Interviewer: What is the target?

Designer: A Pcc1-like subunit of the KEOPS complex from Ignisphaera aggregans.

Interviewer: The target sequence is: MAIEVPFDYENLCLGVLNAVKPDNITAPSGIEIEMECRNAVLRITVRGFDVGILTIRNTVDDIFMHLLSAYRVLQILTK

The starting antibody Fv is: VH: EVQLVESGGGLVQPGGSLRLSCAASGFTFSNFGMSWVRQAPGKGLEWVSLITLSGDTNYADSVKGRFIISRDNSKNTLYLQMNSLRAEDTAVYYCARLFMLIAFDVWGQGTTVTVSS VL: DIQLTQSPSFLSASVGDRVTITCRASQGITLRLAWYQQKPGKAPKLLIYGADILQSGVPSRFSGSGSGTEFKLTISSLQPEDFATYYCQQGSFSGPYTFGQGTRLEIK

This is the structural model for those sequences.
């Protein structure tokens, strides 16, 4: 499952990416997460191996909520 | 300056067709999902349709099968082809930019569509 | 589809008052709620997204709260320019999206 989140600027995309980076997320067993900024679009791909569709959906939802929190902090820090 | 400007509204008879356009400027249009939202006279807001940055489309049940959303990224333009128009389609039609996948942060000023005999 | 019901539908208040508008969802939507202000003859303006995140350029007297099925928009000290209709909205990803019926706020 993949989601694509556009930003106005590459630096903002990279800031959000760094805040939600897979190294900072405790993934369930059998879940692989890839994140990339390209042309100010953050693409997040979640793939499951021997896990149910609900586990993949819950993982995407958790990442998305973390992304919103990171974006809020970064908007406070930008002028 | 981020701007959206709608055009193509007008008076049309029931069963007729009309094509709306939305010219975008001040941002990378191809990176954003885009939406149409309408408002009947004296009524609230009603979501109509969305096209994602990858070109996937979705529609409200009230317009499904009659309306076609499309985009031309080379012209920074969003379109709404409206077919088989009905009196209940009478509204101001807003073009809106999808924001964080959950909201609409930039809106045009709207174009008025009147469906009347 | 998820229905959003706002209360009250109409509200009259004085400059300086604290005003609260409630939005209830027919199903849980986590924090995926937005609030808009619309003045007569103008397009809606995004105030709050993600239930409580203030959009850039929106005055700090506006705030949002809630989760799941009940959400609130609060104006801490009402100003004359806050006369408008307010809408809540839910939806995510490719949709569908829905709006509340609106709350008209008049300033005495």
């Amino acid at each position: 499952m993949a989601i694509e989140v556009p930003f106005d600027y590459e630096n903002l995309c990279l800031g959000v990416l760094n805040a939600v980076k897979p190294d900072n997320i405790t993934a369930p067993s059998g879940i692989e997460i890839e994140m990339e900024c390209r042309n100010a679009v953050l693409r997040i791909t979640v793939r499951g191996f021997d896990v149910g569709i609900l586990t993949i959906r819950n993982t995407v939802d958790d990442i998305f909520m973390h992304l919103l929190s990171a974006y809020r902090v970064l908007q406070i820090l930008t002028k | 300056e981020v701007q959206l400007v709608e055009s193509g509204g007008g008076l049309v008879q029931p069963g007729g067709s009309l094509r709306l356009s939305c010219a975008a400027s001040g941002f990378t249009f191809s990176n954003f999902g885009m939406s149409w939202v309408r408002q009947a006279p004296g009524k609230g807001l009603e979501w109509v349709s969305l096209i994602t940055l990858s070109g996937d489309t979705n529609y409200a049940d009230s317009v499904k099968g009659r309306f076609i959303i499309s985009r031309d990224n080379s012209k920074n333009t969003l379109y709404l082809q409206m077919n088989s128009l009905r009196a209940e389609d009478t509204a101001v039609y807003y073009c809106a930019r999808l924001f964080m996948l959950i909201a609409f942060d930039v809106w045009g000023q709207g174009t008025t569509v009147t469906v009347s005999s | 589809d998820i229905q959003l019901t706002q209360s009250p539908s109409f509200l009259s208040a004085s400059v300086g008052d604290r005003v609260t508008i409630t939005c209830r969802a027919s199903q849980g939507i986590t924090l995926r709620l937005a609030w808009y202000q619309q003045k007569p003859g103008k397009a809606p303006k995004l105030l709050i997204y993600g239930a409580d995140i203030l959009q850039s350029g929106v005055p700090s007297r506006f705030s949002g709260s809630g989760s799941g099925t009940e959400f609130k928009l609060t104006i801490s000290s009402l100003q004359p320019e806050d006369f408008a209709t307010y809408y809540c909205q839910q939806g995510s990803f490719s949709g569908p999206y829905t709006f509340g019926q609106g709350t008209r706020l008049e300033i005495k």

Where is the site?

Designer: It spans the target's helical face from V60 to I76, strand residues from M1 to P6, V41 and nearby loops. Antibody positions are labelled heavy-chain or light-chain and numbered sequentially along each; other residues are the target's. All structures and binding changes here are computed, not measured.

Interviewer: Does light-chain F93Y retain less predicted affinity than the starting design?

Designer: No, it holds more and becomes the reference. This CDR-L3 ring keeps I3 and F64, adds M1 and V60, and hydrogen-bonds to D61. Tyrosine's hydroxyl probably suits the acidic edge of this hydrophobic patch.

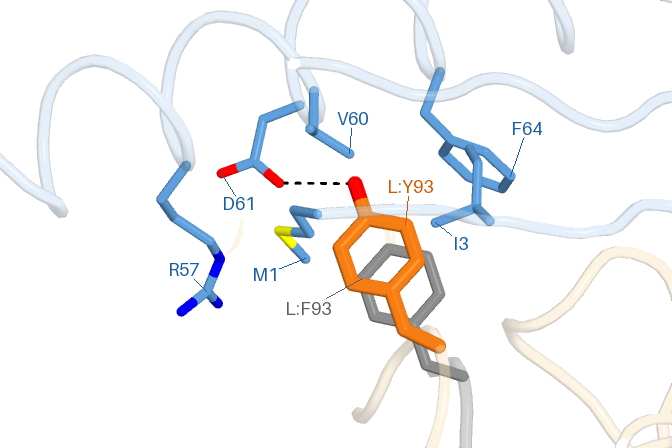
Light-chain F93Y near I3, D61 and F64, with the old side chain gray, the new orange and target residues blue. In every panel, a dashed line is a polar contact in that particular model; the description keeps to bonds found in a majority of the models.

Interviewer: How is predicted binding affected by heavy-chain F32L and F99W?

Designer: Very negatively. The original rings, in CDR-H1 and CDR-H3, rest on P6 and graze Y71, respectively. The mutant has no reliable modelled placement, so I can't assign blame.

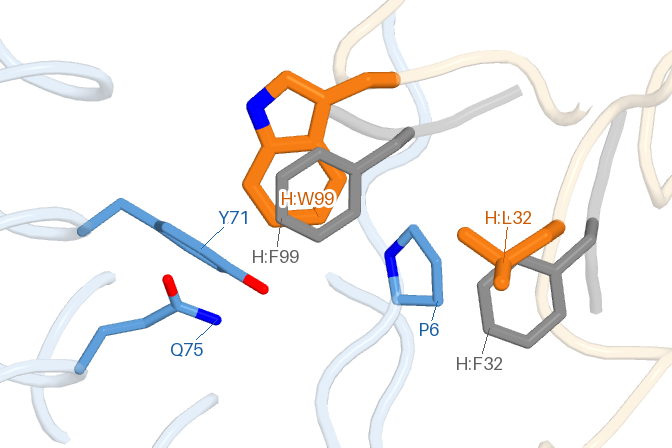
Heavy-chain F32L and F99W near P6 and Y71.

Interviewer: Do heavy-chain L53I and L101M with light-chain D52N raise, lower or preserve predicted binding?

Designer: They lower it sharply. Heavy-chain I53 in CDR-H2 gains a backbone hydrogen bond to E4 but leaves V41, and heavy-chain M101 in CDR-H3 trades V5 and F64 for E4. In CDR-L2, the salt bridge to R72 becomes a hydrogen bond. Lost packing and lost charge could both matter.

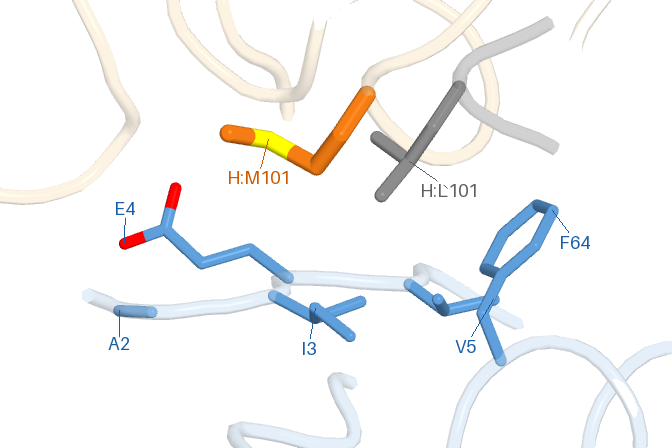
Heavy-chain L101M near I3, V5 and F64.

Interviewer: How does predicted binding shift with heavy-chain F32M and I102L plus light-chain L31Q?

Designer: Far downward. Heavy-chain M32 still meets P6, heavy-chain L102 in CDR-H3 keeps F64 and L68, and light-chain Q31 in CDR-L1 keeps M65. The contacts don't explain the drop.

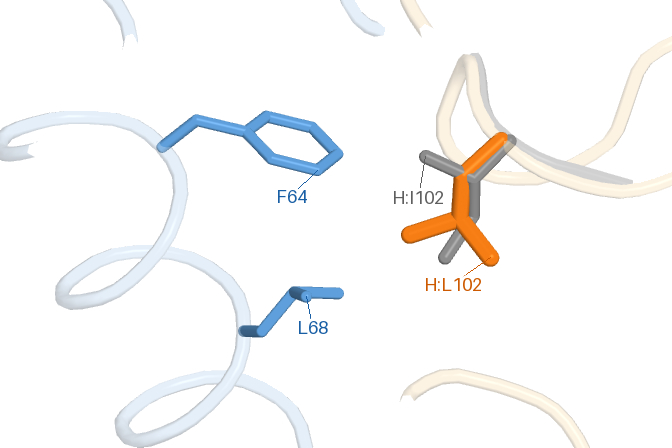
Heavy-chain I102L beside F64 and L68.

Interviewer: Is less affinity expected from heavy-chain F32L with light-chain I53P and Y93F?

Designer: Yes, much less, and the complex is uncertain. The changes remove the ring on P6 and the hydroxyl that reaches D61, and put proline where CDR-L2 meets R72, possibly straining that loop.

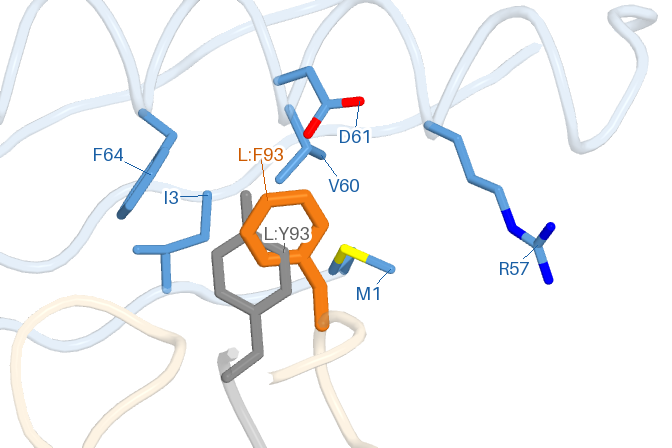
Light-chain Y93F near I3, D61 and F64.

Interviewer: How do light-chain Y49V and D52W affect modelled binding?

Designer: Negatively. The framework tyrosine only brushes Y71, and valine makes no lasting contact. Tryptophan skims R72 where aspartate forms a salt bridge. Contacts elsewhere shift both ways, but losing that charge pair is a plausible cost.

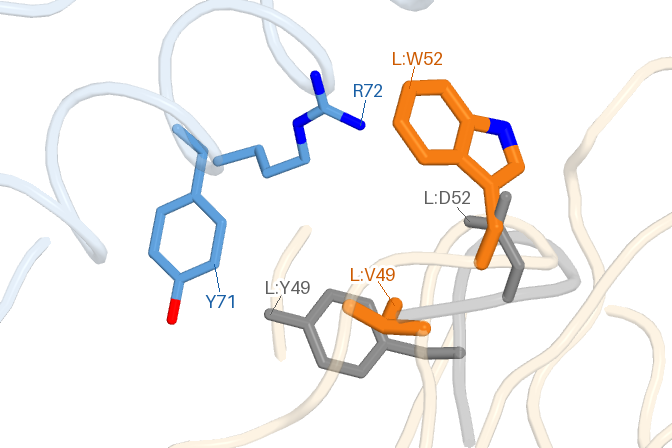
Light-chain Y49V and D52W near Y71 and R72.

Interviewer: Do heavy-chain N31F and L53N with light-chain Y93G raise, lower or preserve expected binding?

Designer: They lower it greatly, leaving no trustworthy arrangement. In the reference, heavy-chain N31 in CDR-H1 hydrogen-bonds to the N39 backbone and shares V41 with heavy-chain L53. Replacing both while stripping away the CDR-L3 ring may remove too many supports.

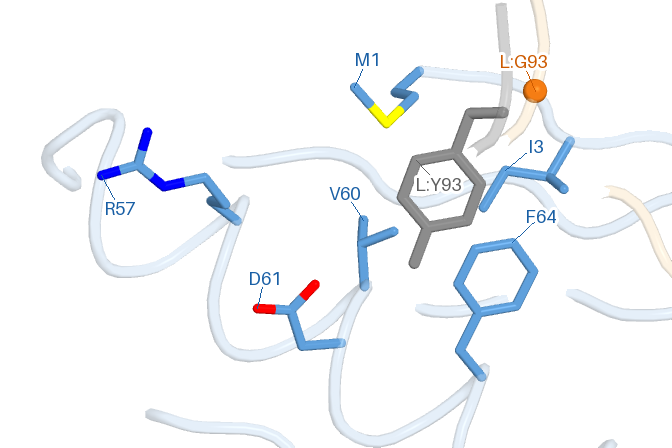
Light-chain Y93G near I3, V60 and F64.

Interviewer: Can you tell me how predicted binding shifts with heavy-chain M100S and light-chain L31A?

Designer: Steeply downward, with no dependable placement. The CDR-H3 methionine lies against V5, F7, L68 and Y71, and the leucine against M65. Such short replacements probably leave those hydrophobic surfaces uncovered.

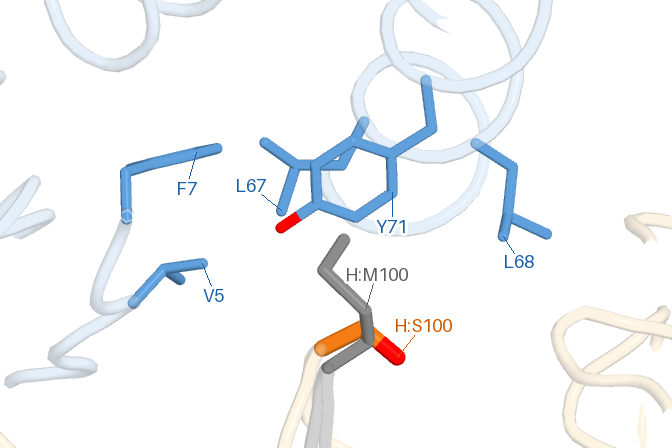
Heavy-chain M100S near V5, F7, L68 and Y71.

Interviewer: Does heavy-chain L53K with light-chain L31V and Y93I retain less predicted affinity?

Designer: Yes, less. The lysine adds a salt bridge to E4, and the valine keeps M65. But the isoleucine only grazes I3 and V60, giving up M1, F64 and D61, which may outweigh the new bridge.

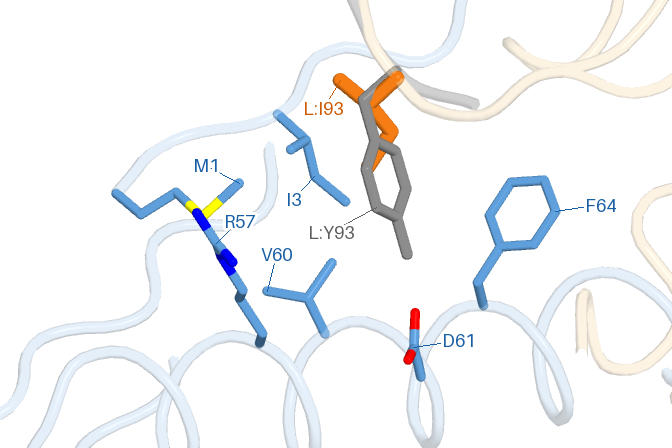
Light-chain Y93I near I3, V60 and F64.

Interviewer: How is computed binding affected by heavy-chain S54Y?

Designer: Very negatively. This CDR-H2 serine hydrogen-bonds to E4, whereas tyrosine merely lies against it. As the only change, it suggests a bulky ring is a poor substitute for a compact polar group here.

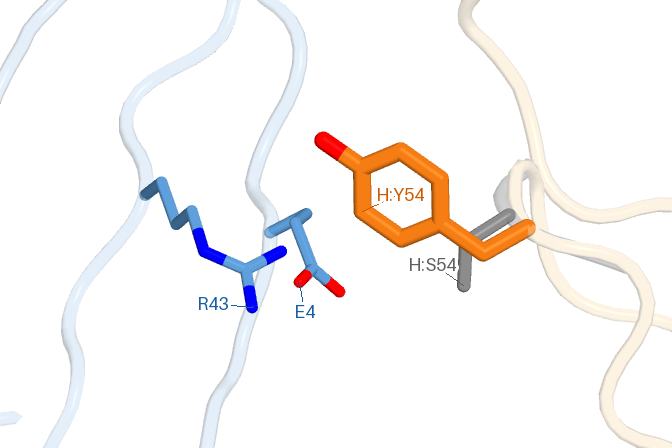
Heavy-chain S54Y near E4 and R43.

Interviewer: Do heavy-chain L53H and I102F raise, lower or preserve predicted binding?

Designer: They lower it substantially. Histidine hydrogen-bonds to E4 but loses V41. Phenylalanine keeps F64 and L68, while light-chain Y93 loses I3. Crowding is possible, though neither change is isolated.

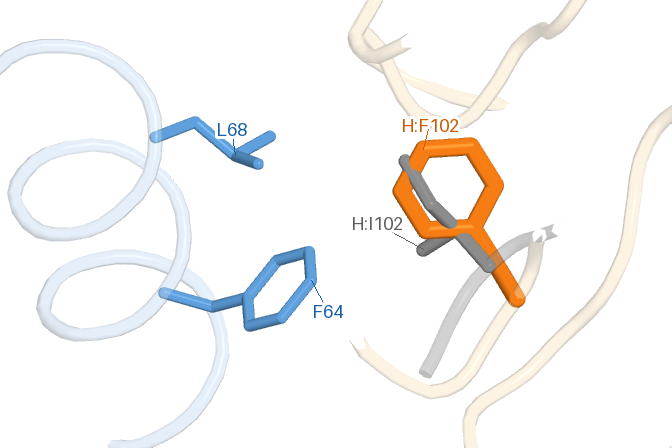
Heavy-chain I102F beside F64 and L68.

Interviewer: How does expected binding shift with heavy-chain F32W and light-chain I53F?

Designer: Upward, and this mutant becomes the reference. Tryptophan extends from P6 to F7, and phenylalanine adds L68 to its R72 contact. Both larger side chains seem to cover more surface, so credit can't be divided.

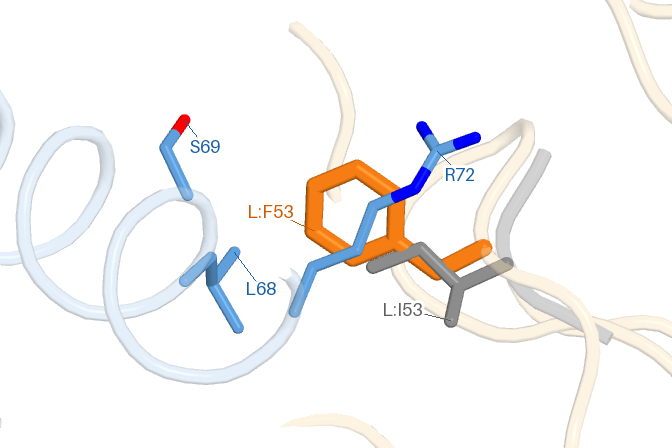
Light-chain I53F near L68 and R72.

Interviewer: Does heavy-chain F99H with light-chain T30R and Y49L retain less predicted affinity?

Designer: No, it holds more, and all these changes carry forward. Histidine and leucine both keep Y71. In CDR-L1, where threonine has no stable contact, arginine forms a salt bridge with D62 and lies against M65. Light-chain F53 also trades L68 for Y71 and Q75. The new charge pair is a likely contributor, though it isn't tested alone.

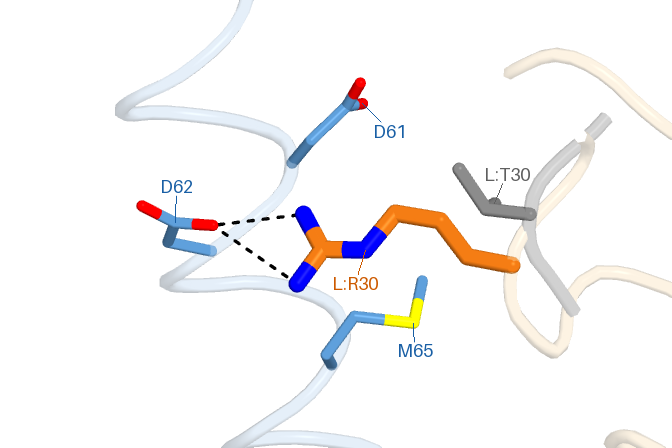
Light-chain T30R near D61, D62 and M65.

Interviewer: How do heavy-chain S54N and light-chain R30F and S56G affect predicted binding?

Designer: They don't, really, so the reference stays. Asparagine hydrogen-bonds to E4, which serine now only brushes. Phenylalanine loses the D62 bridge but rests on D61 and M65, and glycine drops a faint CDR-L2 contact with K79. Gains and losses may cancel.

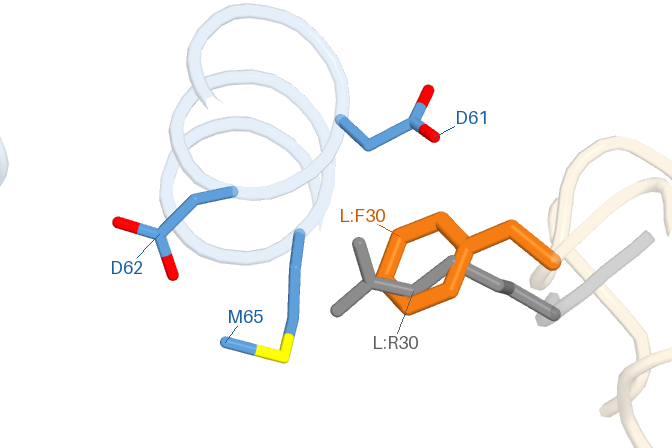
Light-chain R30F near D61, D62 and M65.

Interviewer: Do light-chain R30K and F53E raise, lower or preserve modelled binding?

Designer: They lower it. Lysine forms salt bridges with D61 and D62 and keeps M65. Glutamate touches R72 without a salt bridge and loses Y71 and Q75, so the missing ring is the likelier cost.

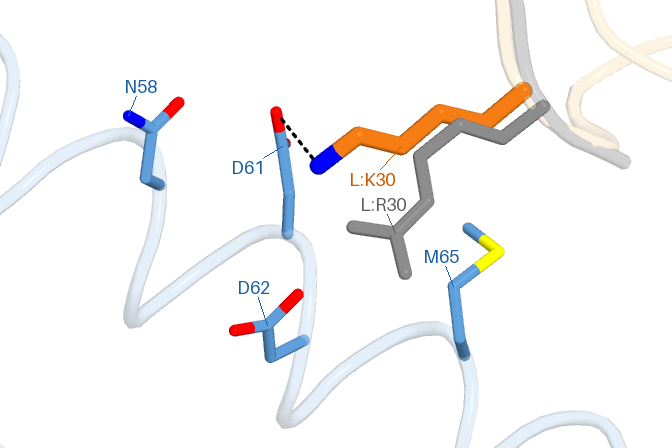
Light-chain R30K near D61, D62 and M65.

Interviewer: How does predicted binding shift with heavy-chain L101W?

Designer: Downward. Tryptophan keeps I3, V5 and F64 and adds L67, but neighbouring heavy-chain M100 loses V5, F7 and L68. The larger ring appears to displace its neighbour.

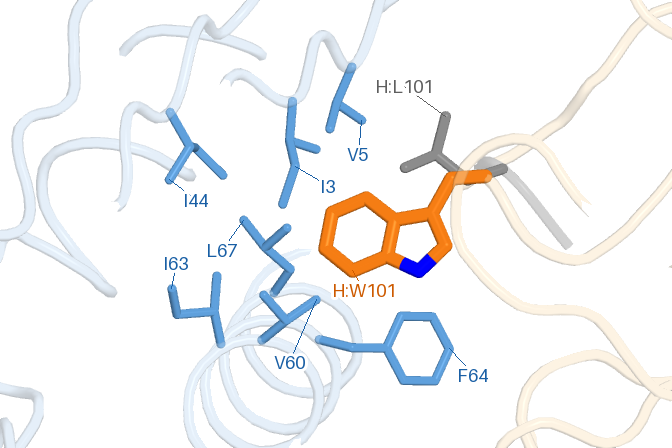
Heavy-chain L101W among I3, V5, F64 and L67.

Interviewer: Which design comes out best overall?

Designer: The one combining heavy-chain F32W and F99H with light-chain T30R, Y49L, I53F and F93Y. It has a confidently modelled interface and far better predicted binding than the start.

Its sequence is: VH: EVQLVESGGGLVQPGGSLRLSCAASGFTFSNWGMSWVRQAPGKGLEWVSLITLSGDTNYADSVKGRFIISRDNSKNTLYLQMNSLRAEDTAVYYCARLHMLIAFDVWGQGTTVTVSS VL: DIQLTQSPSFLSASVGDRVTITCRASQGIRLRLAWYQQKPGKAPKLLILGADFLQSGVPSRFSGSGSGTEFKLTISSLQPEDFATYYCQQGSYSGPYTFGQGTRLEIK

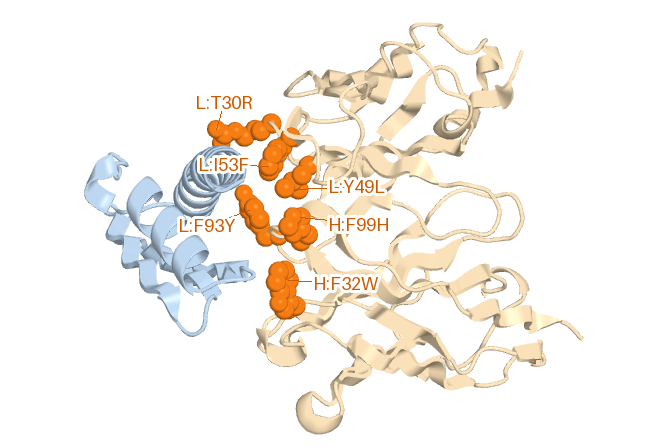
The final complex, with target pale blue, binder pale orange and changed side chains as orange spheres.

Interviewer: What does this target want from a binder?

Designer: The predictions favor a snug hydrophobic centre, with heavy-chain M100, L101 and I102 covering I3, V5, F7, F64 and L68. Around it they favor aromatics: heavy-chain W32 on P6 and F7, light-chain F53 on Y71, R72 and Q75, and light-chain Y93 hydrogen-bonding to D61. At the rim, the best design pairs light-chain R30 with D62, light-chain R32 with D61 and light-chain D52 with R72, while heavy-chain N31 and L53 cover V41.

The clearest things to avoid are tyrosine at heavy-chain 54 and tryptophan at heavy-chain 101. Shrinking heavy-chain 100, neutralizing light-chain 52 and removing the rings at heavy-chain 32 or light-chain 93 also look unfavorable, though that evidence comes from combined changes.